# Antibody Variants Against a Cryptochrome/Photolyase Protein

The target is a cryptochrome/DNA photolyase FAD-binding domain-containing protein from Gemmatimonadota.

Target sequence: MSRRGDPPLPPIPPPRDPSALLLDWREFRSRREGMVHAMSGGLWLHRHVWFGRRLAHLVSCDRARLLAWGDRVGLPAERLQYHPLKDPRDGLRREAWHWDLGGPYLPPPR

Starting antibody Fv, numbered sequentially along each chain: VH: QVQLVQSGAEVKKPGASVKVSCKAFGYTDTLYMVHWVRQAPGQGLEWVGWIWNFDSETNYAQKFQGRVTMTRDTSISTAYMELSRLRSDDTAVYYCAKAYPDHPDKEIWGQGTMVTVSS VL: DIQMTQSPSSVSASVGDRVTIACRASESVGNHLNWYQQRPGKAPQLLIYAASNLRSGVPSRFSGSGSGTDFTLTINSLQPEDFATYYCQQTIELPLTFGGGTKLEIK

Predicted structure:
Amino acid sequence: MSRRGDPPLPPIPPPRDPSALLLDWREFRSRREGMVHAMSGGLWLHRHVWFGRRLAHLVSCDRARLLAWGDRVGLPAERLQYHPLKDPRDGLRREAWHWDLGGPYLPPPR
Amino acid sequence: QVQLVQSGAEVKKPGASVKVSCKAFGYTDTLYMVHWVRQAPGQGLEWVGWIWNFDSETNYAQKFQGRVTMTRDTSISTAYMELSRLRSDDTAVYYCAKAYPDHPDKEIWGQGTMVTVSS
Amino acid sequence: DIQMTQSPSSVSASVGDRVTIACRASESVGNHLNWYQQRPGKAPQLLIYAASNLRSGVPSRFSGSGSGTDFTLTINSLQPEDFATYYCQQTIELPLTFGGGTKLEIK
Repeated sequence: MSRRGDPPLPPIPPPRDPSALLLDWREFRSRREGMVHAMSGGLWLHRHVWFGRRLAHLVSCDRARLLAWGDRVGLPAERLQYHPLKDPRDGLRREAWHWDLGGPYLPPPR
Repeated sequence: QVQLVQSGAEVKKPGASVKVSCKAFGYTDTLYMVHWVRQAPGQGLEWVGWIWNFDSETNYAQKFQGRVTMTRDTSISTAYMELSRLRSDDTAVYYCAKAYPDHPDKEIWGQGTMVTVSS
Repeated sequence: DIQMTQSPSSVSASVGDRVTIACRASESVGNHLNWYQQRPGKAPQLLIYAASNLRSGVPSRFSGSGSGTDFTLTINSLQPEDFATYYCQQTIELPLTFGGGTKLEIK
């Protein structure tokens, strides 16, 4: 879960297994398709730019699957973010989580 | 409610350094970035750089490269911008702002710190 | 560097008027364009992000439009509190750059 307040998390180590960054997720051309994939328990990779920094979210409703992925690549579990999302299939908000990926953890383009 | 409070006005001579602080009040539990933006008297806004709380990565505008250092002290929820080798055209109000990648509409700014550089 | 050009640099208007402010980027920024409002003596405040999304609490009389290189901020039915300076900012690549500002003054 999210941590309260100000102390930043420790520096992230380099990826433990860089080849694992390429596994188990899918990208989509539309946000709707990606959200449907994430809400079905898939791992949705969503690339974006934020204030000139290239980033991605790795999104799913399946917390355990996200944690397993993160552990394999070397992300500490406390960096997993909770962010409920509106399910596009019925408009209801459901639990979802994501990794914020940047730098050496940003999966290369396929 | 998050609030950013900056250190007070500074008067410096050319060649000196200044270190402006930006203290966050209220708790956050998400990733954020601290931007520094300056505004010379009667002029527009100019981006100085940012520091990201995820990994303390910094990026500075080229004109400040080698003269600016952005840091933070997590124990007191404070970010700093230090500018060295000051000259008269560094006279400006310096603002800090917190921005959030998951909540772009939650951006908040400090009140500004006037730095005056004169002989 | 991406240069951001605002026009006009200043505009005089009356309460109730419709005002349009233009922002042009020297190369495409997609929708990575913010608008800021700065009242005299105050810090800038985010008004619109990603070209067209109003910050929570911003009145619906404000709207943003455009993508790529040409962007517009529109204020319908100008109110006394809207007299301020407005800045666009591109957020797609470093260094982040602002437009020169548009000062909106009471006529």

All structures and effects on binding described here are predicted by computer, and none has been measured.

## CDR-H2 and CDR-L3

Q: What does heavy-chain F54E, in CDR-H2, do to the starting design?

A: Predicted affinity is about the same. Phe54 rests against target Ile12 and Arg79, while glutamate keeps only Ile12 and forms no salt bridge. The starting design remains the parent sequence, the best so far and the basis for the next change.

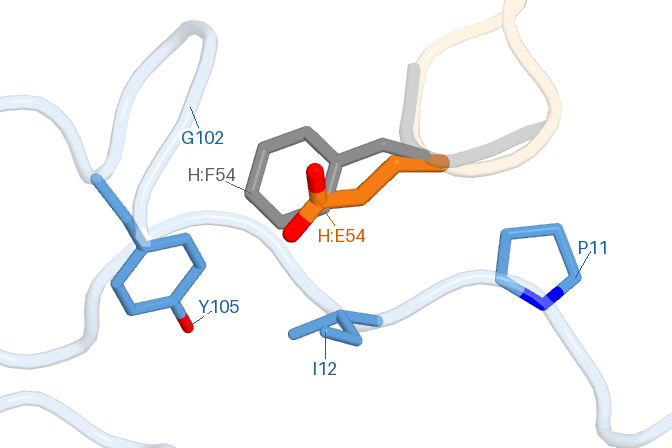
Heavy-chain F54E near target Ile12 and Gly102, with the old binder overlaid on the new pose, the old side chain gray, the new one orange and target residues blue. Dashes in these pictures mark polar contacts in a single prediction; the description keeps to bonds found in a majority of the models.

Q: How does light-chain L94H, in CDR-L3, fare?

A: It leaves predicted binding essentially unchanged and is not kept. Histidine lies against target Gly52 as leucine does and adds a hydrogen bond to the target Phe51 backbone. Light-chain Thr91 loses its own backbone bond to that residue, so the effects may cancel.

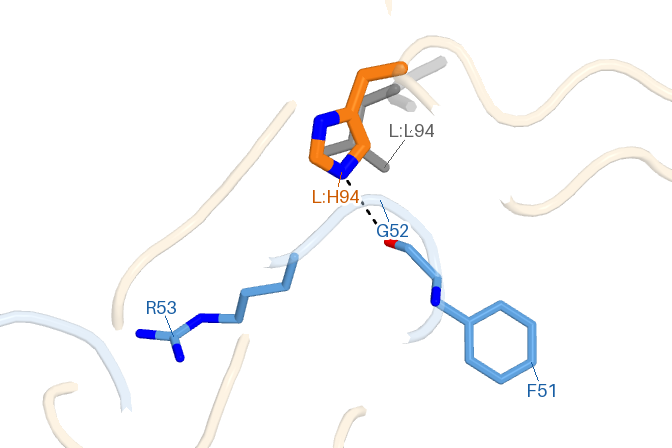
Light-chain L94H beside target Phe51, Gly52 and Arg53.

Q: What about its neighbour, light-chain E93Y?

A: This change is predicted to boost binding and enters the parent sequence. Glutamate only grazes target Gly52, and tyrosine has no lasting contact. Elsewhere, some contacts form, including heavy-chain Leu31 with target Leu55, and others disappear, including light-chain His32 with target Val49. These exchanges do not clearly explain the gain.

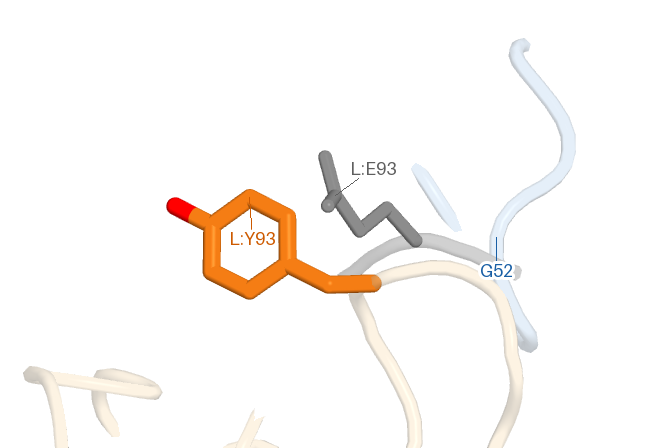
Light-chain E93Y near target Gly52.

Q: What follows from light-chain T91M in the same loop?

A: Predicted affinity is lower, so threonine stays. Methionine retains the packing and backbone bond with target Phe51, reaches target Trp50 and adds a backbone bond to target Gly52. The contacts do not account for the decline, although fitting in a longer side chain may carry a cost.

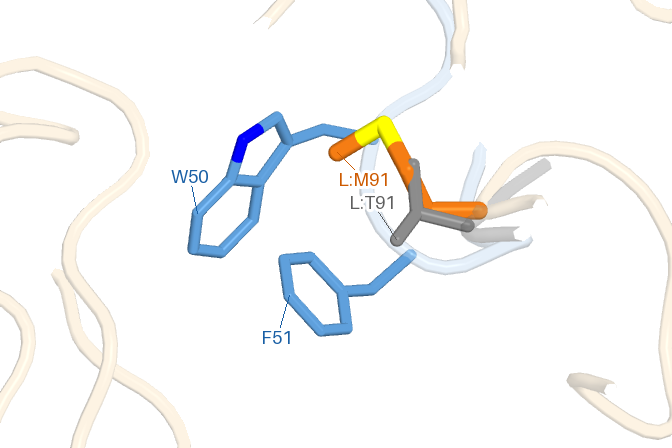
Light-chain T91M with target Trp50 and Phe51.

Q: Back in CDR-H2, what is the effect of heavy-chain D55Y?

A: The design is a far poorer predicted binder and is dropped. Asp55 forms a salt bridge with target Arg53, which neutral tyrosine cannot do. That loss is a plausible cause, but the new complex cannot be modelled reliably.

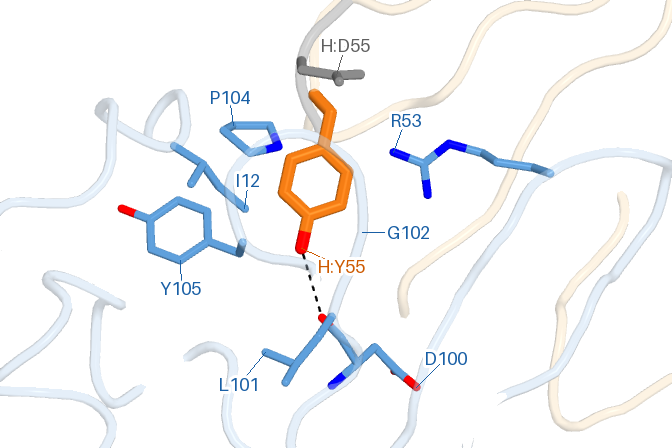
Heavy-chain D55Y with target Ile12, Arg53 and Gly102.

Q: And heavy-chain E57W, close by?

A: It is expected to hurt binding badly, so glutamate remains. Glu57 lies along target Arg53 and pairs with its charge. Tryptophan brings bulk and removes the acid, either of which could matter, but the resulting pose is too uncertain to interpret.

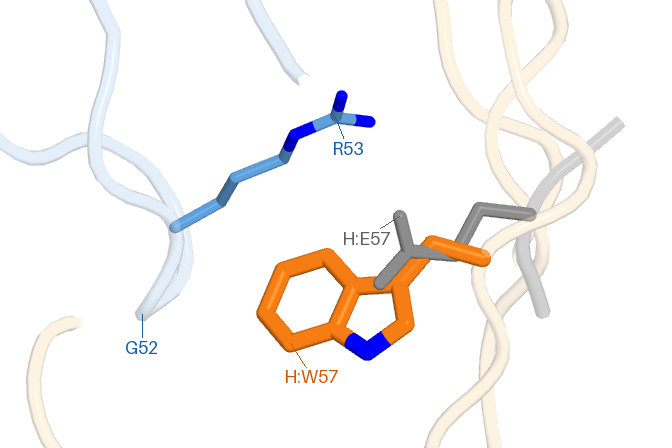
Heavy-chain E57W beside target Gly52 and Arg53.

## The heavy-chain loops

Q: What happens with heavy-chain P101Y, in CDR-H3?

A: Predicted affinity is much higher, and this design becomes the parent sequence. Proline touches target Trp50 and Leu55. Tyrosine keeps both and extends across the target's strands to His48, His57 and Asp100, hydrogen bonding to His48 and the Ala56 backbone. Its broad ring probably covers surface that proline cannot reach.

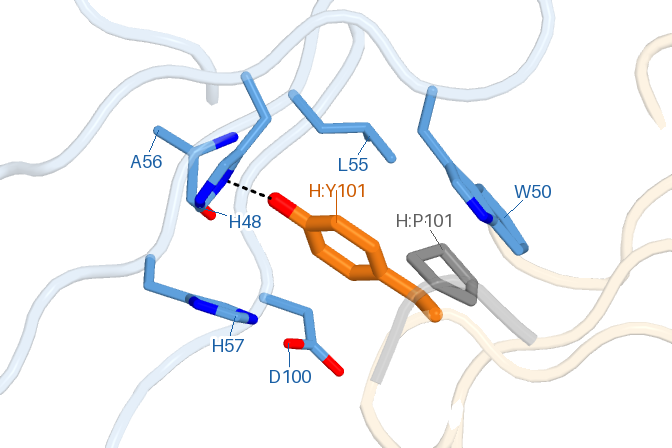
Heavy-chain P101Y among target His48, Trp50, Leu55, Ala56, His57 and Asp100.

Q: How does heavy-chain F54E behave in this parent sequence?

A: Here it is predicted to diminish binding, and phenylalanine stays. The ring contacts target Ile12 and Gly102, whereas glutamate keeps Ile12 and forms a salt bridge with target Arg79. Heavy-chain Asp102 also stops packing against target His98. Since the same change is neutral in the starting design, its cost seems to depend on the surrounding interface.

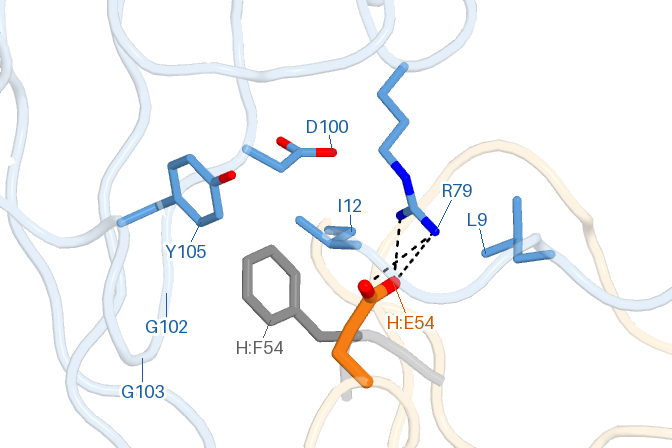
Heavy-chain F54E near target Ile12, Arg79 and Gly102.

Q: What does heavy-chain T28R do in CDR-H1?

A: Predicted binding hardly moves, and the change is set aside. Threonine skims target Asp6, Pro7 and Leu9, while arginine settles against target Ser2 and Leu9. This N-terminal loop may be too flexible to reward the added contact.

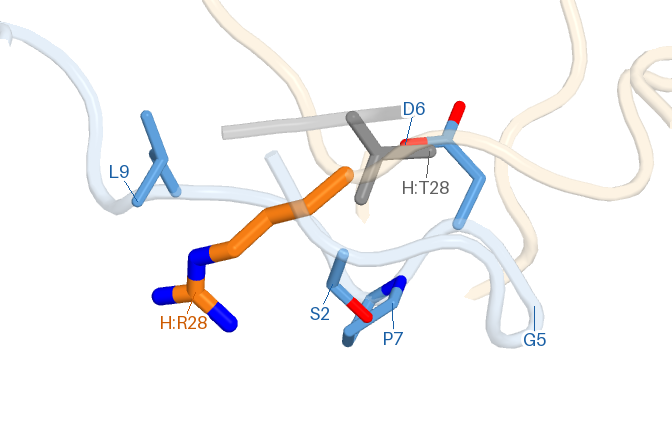
Heavy-chain T28R with target Ser2, Asp6, Pro7 and Leu9.

Q: Returning to CDR-H3, how does heavy-chain Y101T compare?

A: It is a much poorer predicted binder and is discarded. Threonine touches only target Trp50, giving up tyrosine's hydrogen bonds and wider packing. Like proline, it appears too small to span this surface.

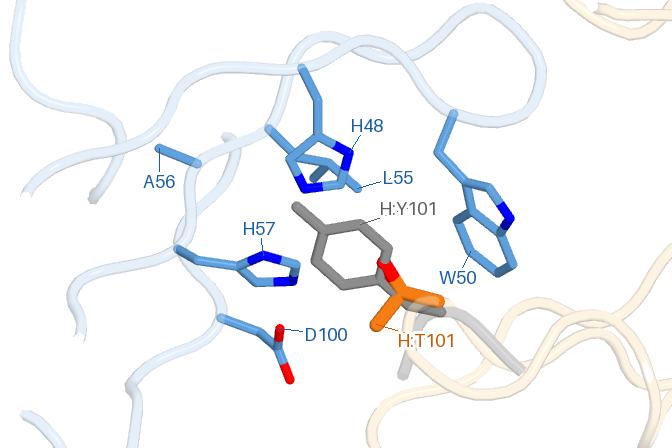
Heavy-chain Y101T facing target His48, Trp50, Leu55 and His57.

Q: And heavy-chain Y101W?

A: Predicted affinity is level with the parent sequence, which keeps tyrosine. Tryptophan covers the same target patch without the hydrogen bonds to His48 and Ala56. Taken with proline and threonine, this suggests that broad aromatic packing matters more here than those bonds.

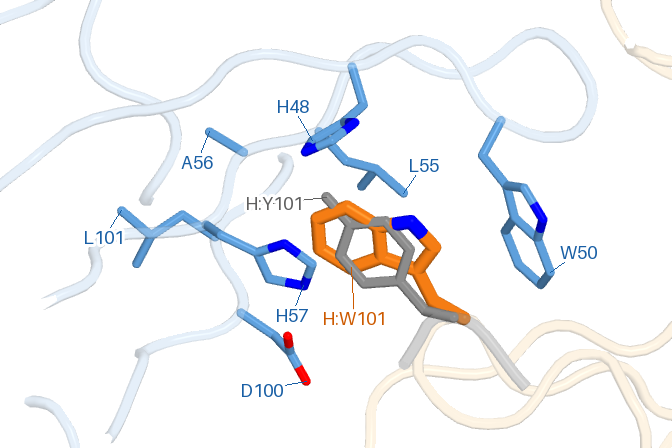
Heavy-chain Y101W facing target His48, Trp50, Ala56 and His57.

Q: One residue along, what comes of heavy-chain D102Q?

A: It is predicted to diminish binding sharply, so aspartate is retained. Asp102 hydrogen bonds to target His57 and His98, despite the like charge of target Asp100 nearby. Glutamine removes that repulsion but merely rests against His57. The bonds to the histidines apparently outweigh the unfavourable charge.

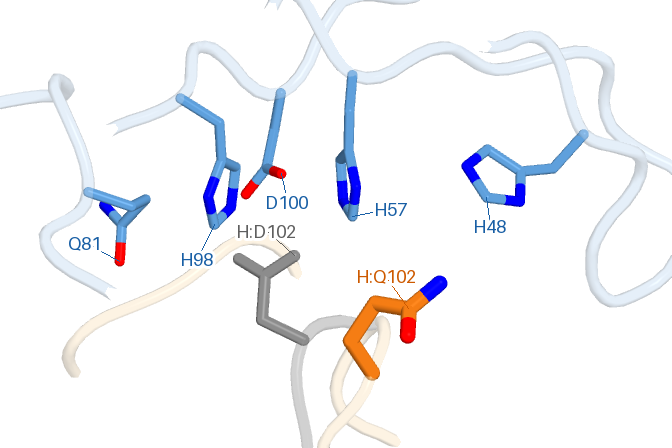
Heavy-chain D102Q with target His57, His98 and Asp100.

Q: What about heavy-chain Y100D, also in CDR-H3?

A: This change is expected to help and joins the parent sequence. Both side chains only brush target Trp50. Elsewhere, the heavy-chain Leu31 backbone gains a hydrogen bond to target Asp100, and heavy-chain Phe54 gains a backbone bond with target Ile12, though heavy-chain Asp102 loses packing against target His98. The benefit may be indirect, through how the loops settle.

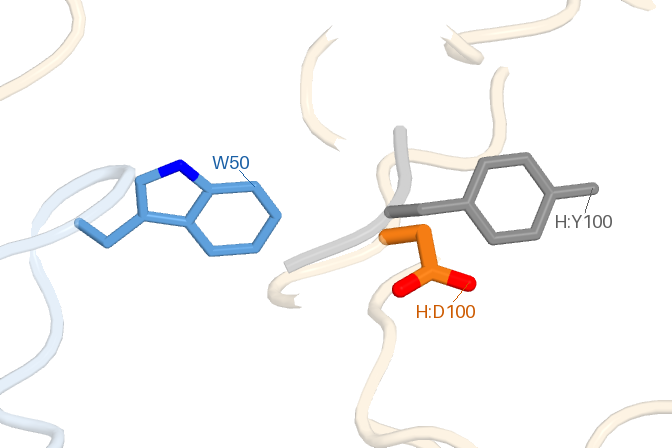
Heavy-chain Y100D near target Trp50.

Q: How does CDR-H1 respond to heavy-chain T30K?

A: Predicted affinity is lower, and threonine stays. Thr30 scarcely meets target Gln81 and Asp100. Lysine leans on Gln81, but the backbones of heavy-chain Asp29 and Leu31 lose their hydrogen bonds to those target residues, and heavy-chain Tyr27 leaves target Arg3. The longer side chain may unseat its own loop.

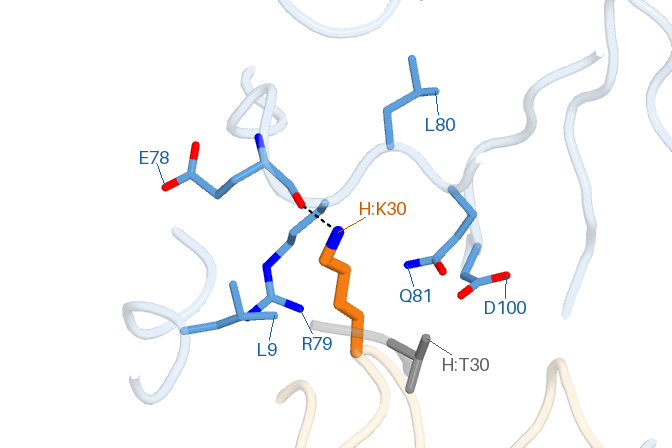
Heavy-chain T30K near target Arg79, Gln81 and Asp100.

Q: What does the added hydroxyl of heavy-chain F54Y do?

A: It makes little difference to predicted binding and is not adopted. Tyrosine preserves the packing against target Ile12 and Gly102. It gains a hydrogen bond to the target Asp100 backbone but loses the backbone bond with Ile12, seemingly an even trade.

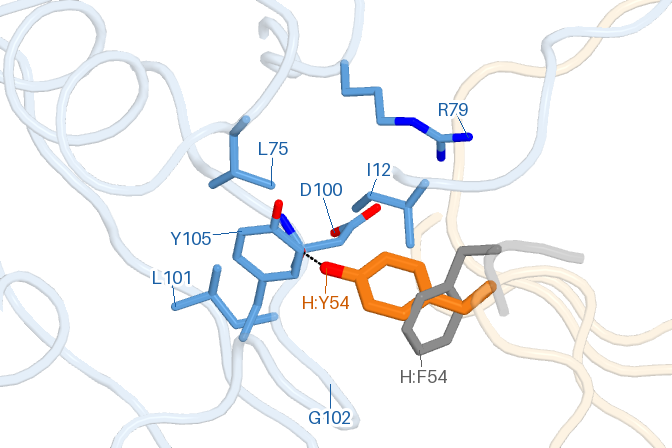
Heavy-chain F54Y with target Ile12, Asp100 and Gly102.

## Around target Phe51

Q: What is the result of light-chain L96S, in CDR-L3?

A: Predicted affinity is far lower, so leucine remains. Both residues touch target Phe51, but with serine the antibody shifts, and CDR-H1 loses contacts with target Arg3, Leu55 and Gln81. A small polar residue probably supports the phenyl ring less well than leucine does.

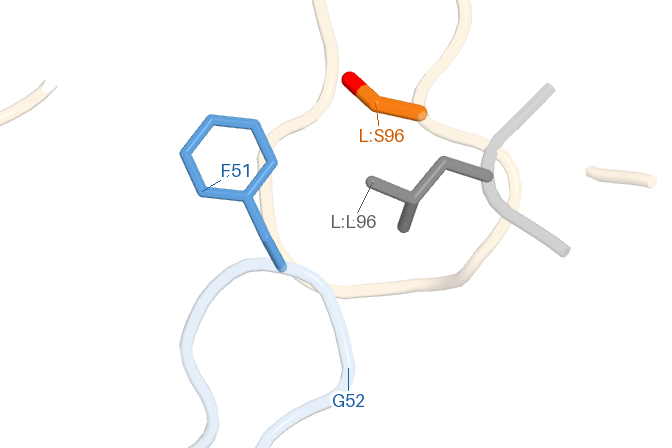
Light-chain L96S beside target Phe51 and Gly52.

Q: How does heavy-chain M33F, in CDR-H1, fare?

A: It is expected to hurt binding greatly and is not kept. Methionine sits against target Phe51, while phenylalanine meets target Trp50 and Arg53 instead. Heavy-chain Trp52 loses contact with target Trp50, and heavy-chain Asp55 loses its salt bridge. The rigid ring seems to crowd a site where flexible methionine fits.

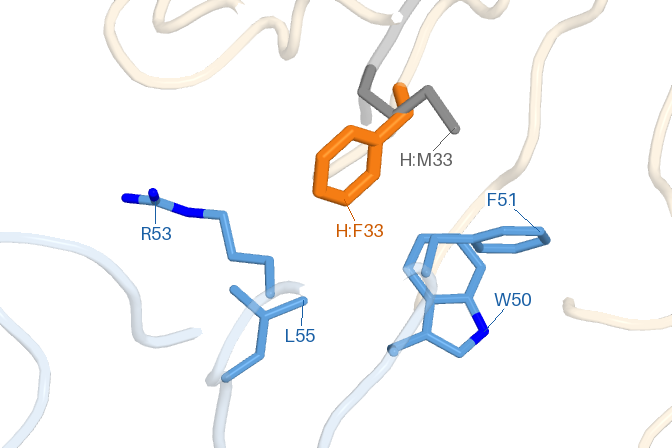
Heavy-chain M33F among target Trp50, Phe51, Arg53 and Leu55.

## What this target wants

The best design combines light-chain E93Y with heavy-chain Y100D/P101Y. It is a far better predicted binder than the starting design, and its interface is modelled with confidence.

Its sequence: VH: QVQLVQSGAEVKKPGASVKVSCKAFGYTDTLYMVHWVRQAPGQGLEWVGWIWNFDSETNYAQKFQGRVTMTRDTSISTAYMELSRLRSDDTAVYYCAKADYDHPDKEIWGQGTMVTVSS VL: DIQMTQSPSSVSASVGDRVTIACRASESVGNHLNWYQQRPGKAPQLLIYAASNLRSGVPSRFSGSGSGTDFTLTINSLQPEDFATYYCQQTIYLPLTFGGGTKLEIK

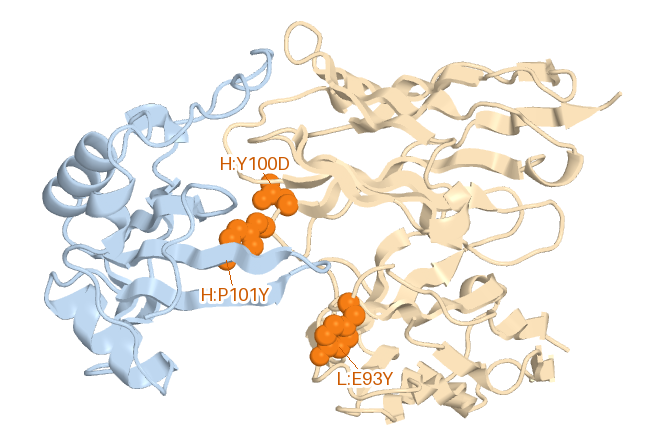
The whole final complex, with the target pale blue, the antibody pale orange and side chains that differ from the start as orange spheres.

On the target's strands, the predictions favor a large aromatic residue, tyrosine or tryptophan, at heavy-chain position 101. Beside it, they favor heavy-chain Asp102, which hydrogen bonds to target His57 and His98.

Around target Phe51, they favor the nonpolar side chains of heavy-chain Met33 and light-chain Leu96, along with compact light-chain Thr91. Target Arg53 is best served by acidic heavy-chain Asp55 and Glu57, although only Asp55 retains a salt bridge in the final model. Heavy-chain position 54 accepts phenylalanine or tyrosine against target Ile12. Light-chain Tyr93 and heavy-chain Asp100 are also favored, despite having little direct contact.

The predictions argue against a small residue at heavy-chain 101, glutamine at heavy-chain 102, serine at light-chain 96 and aromatic replacements for the acids beside target Arg53. They also disfavor the larger side chains tried at heavy-chain 30 and 33 and light-chain 91, each of which makes new contact yet lowers predicted affinity.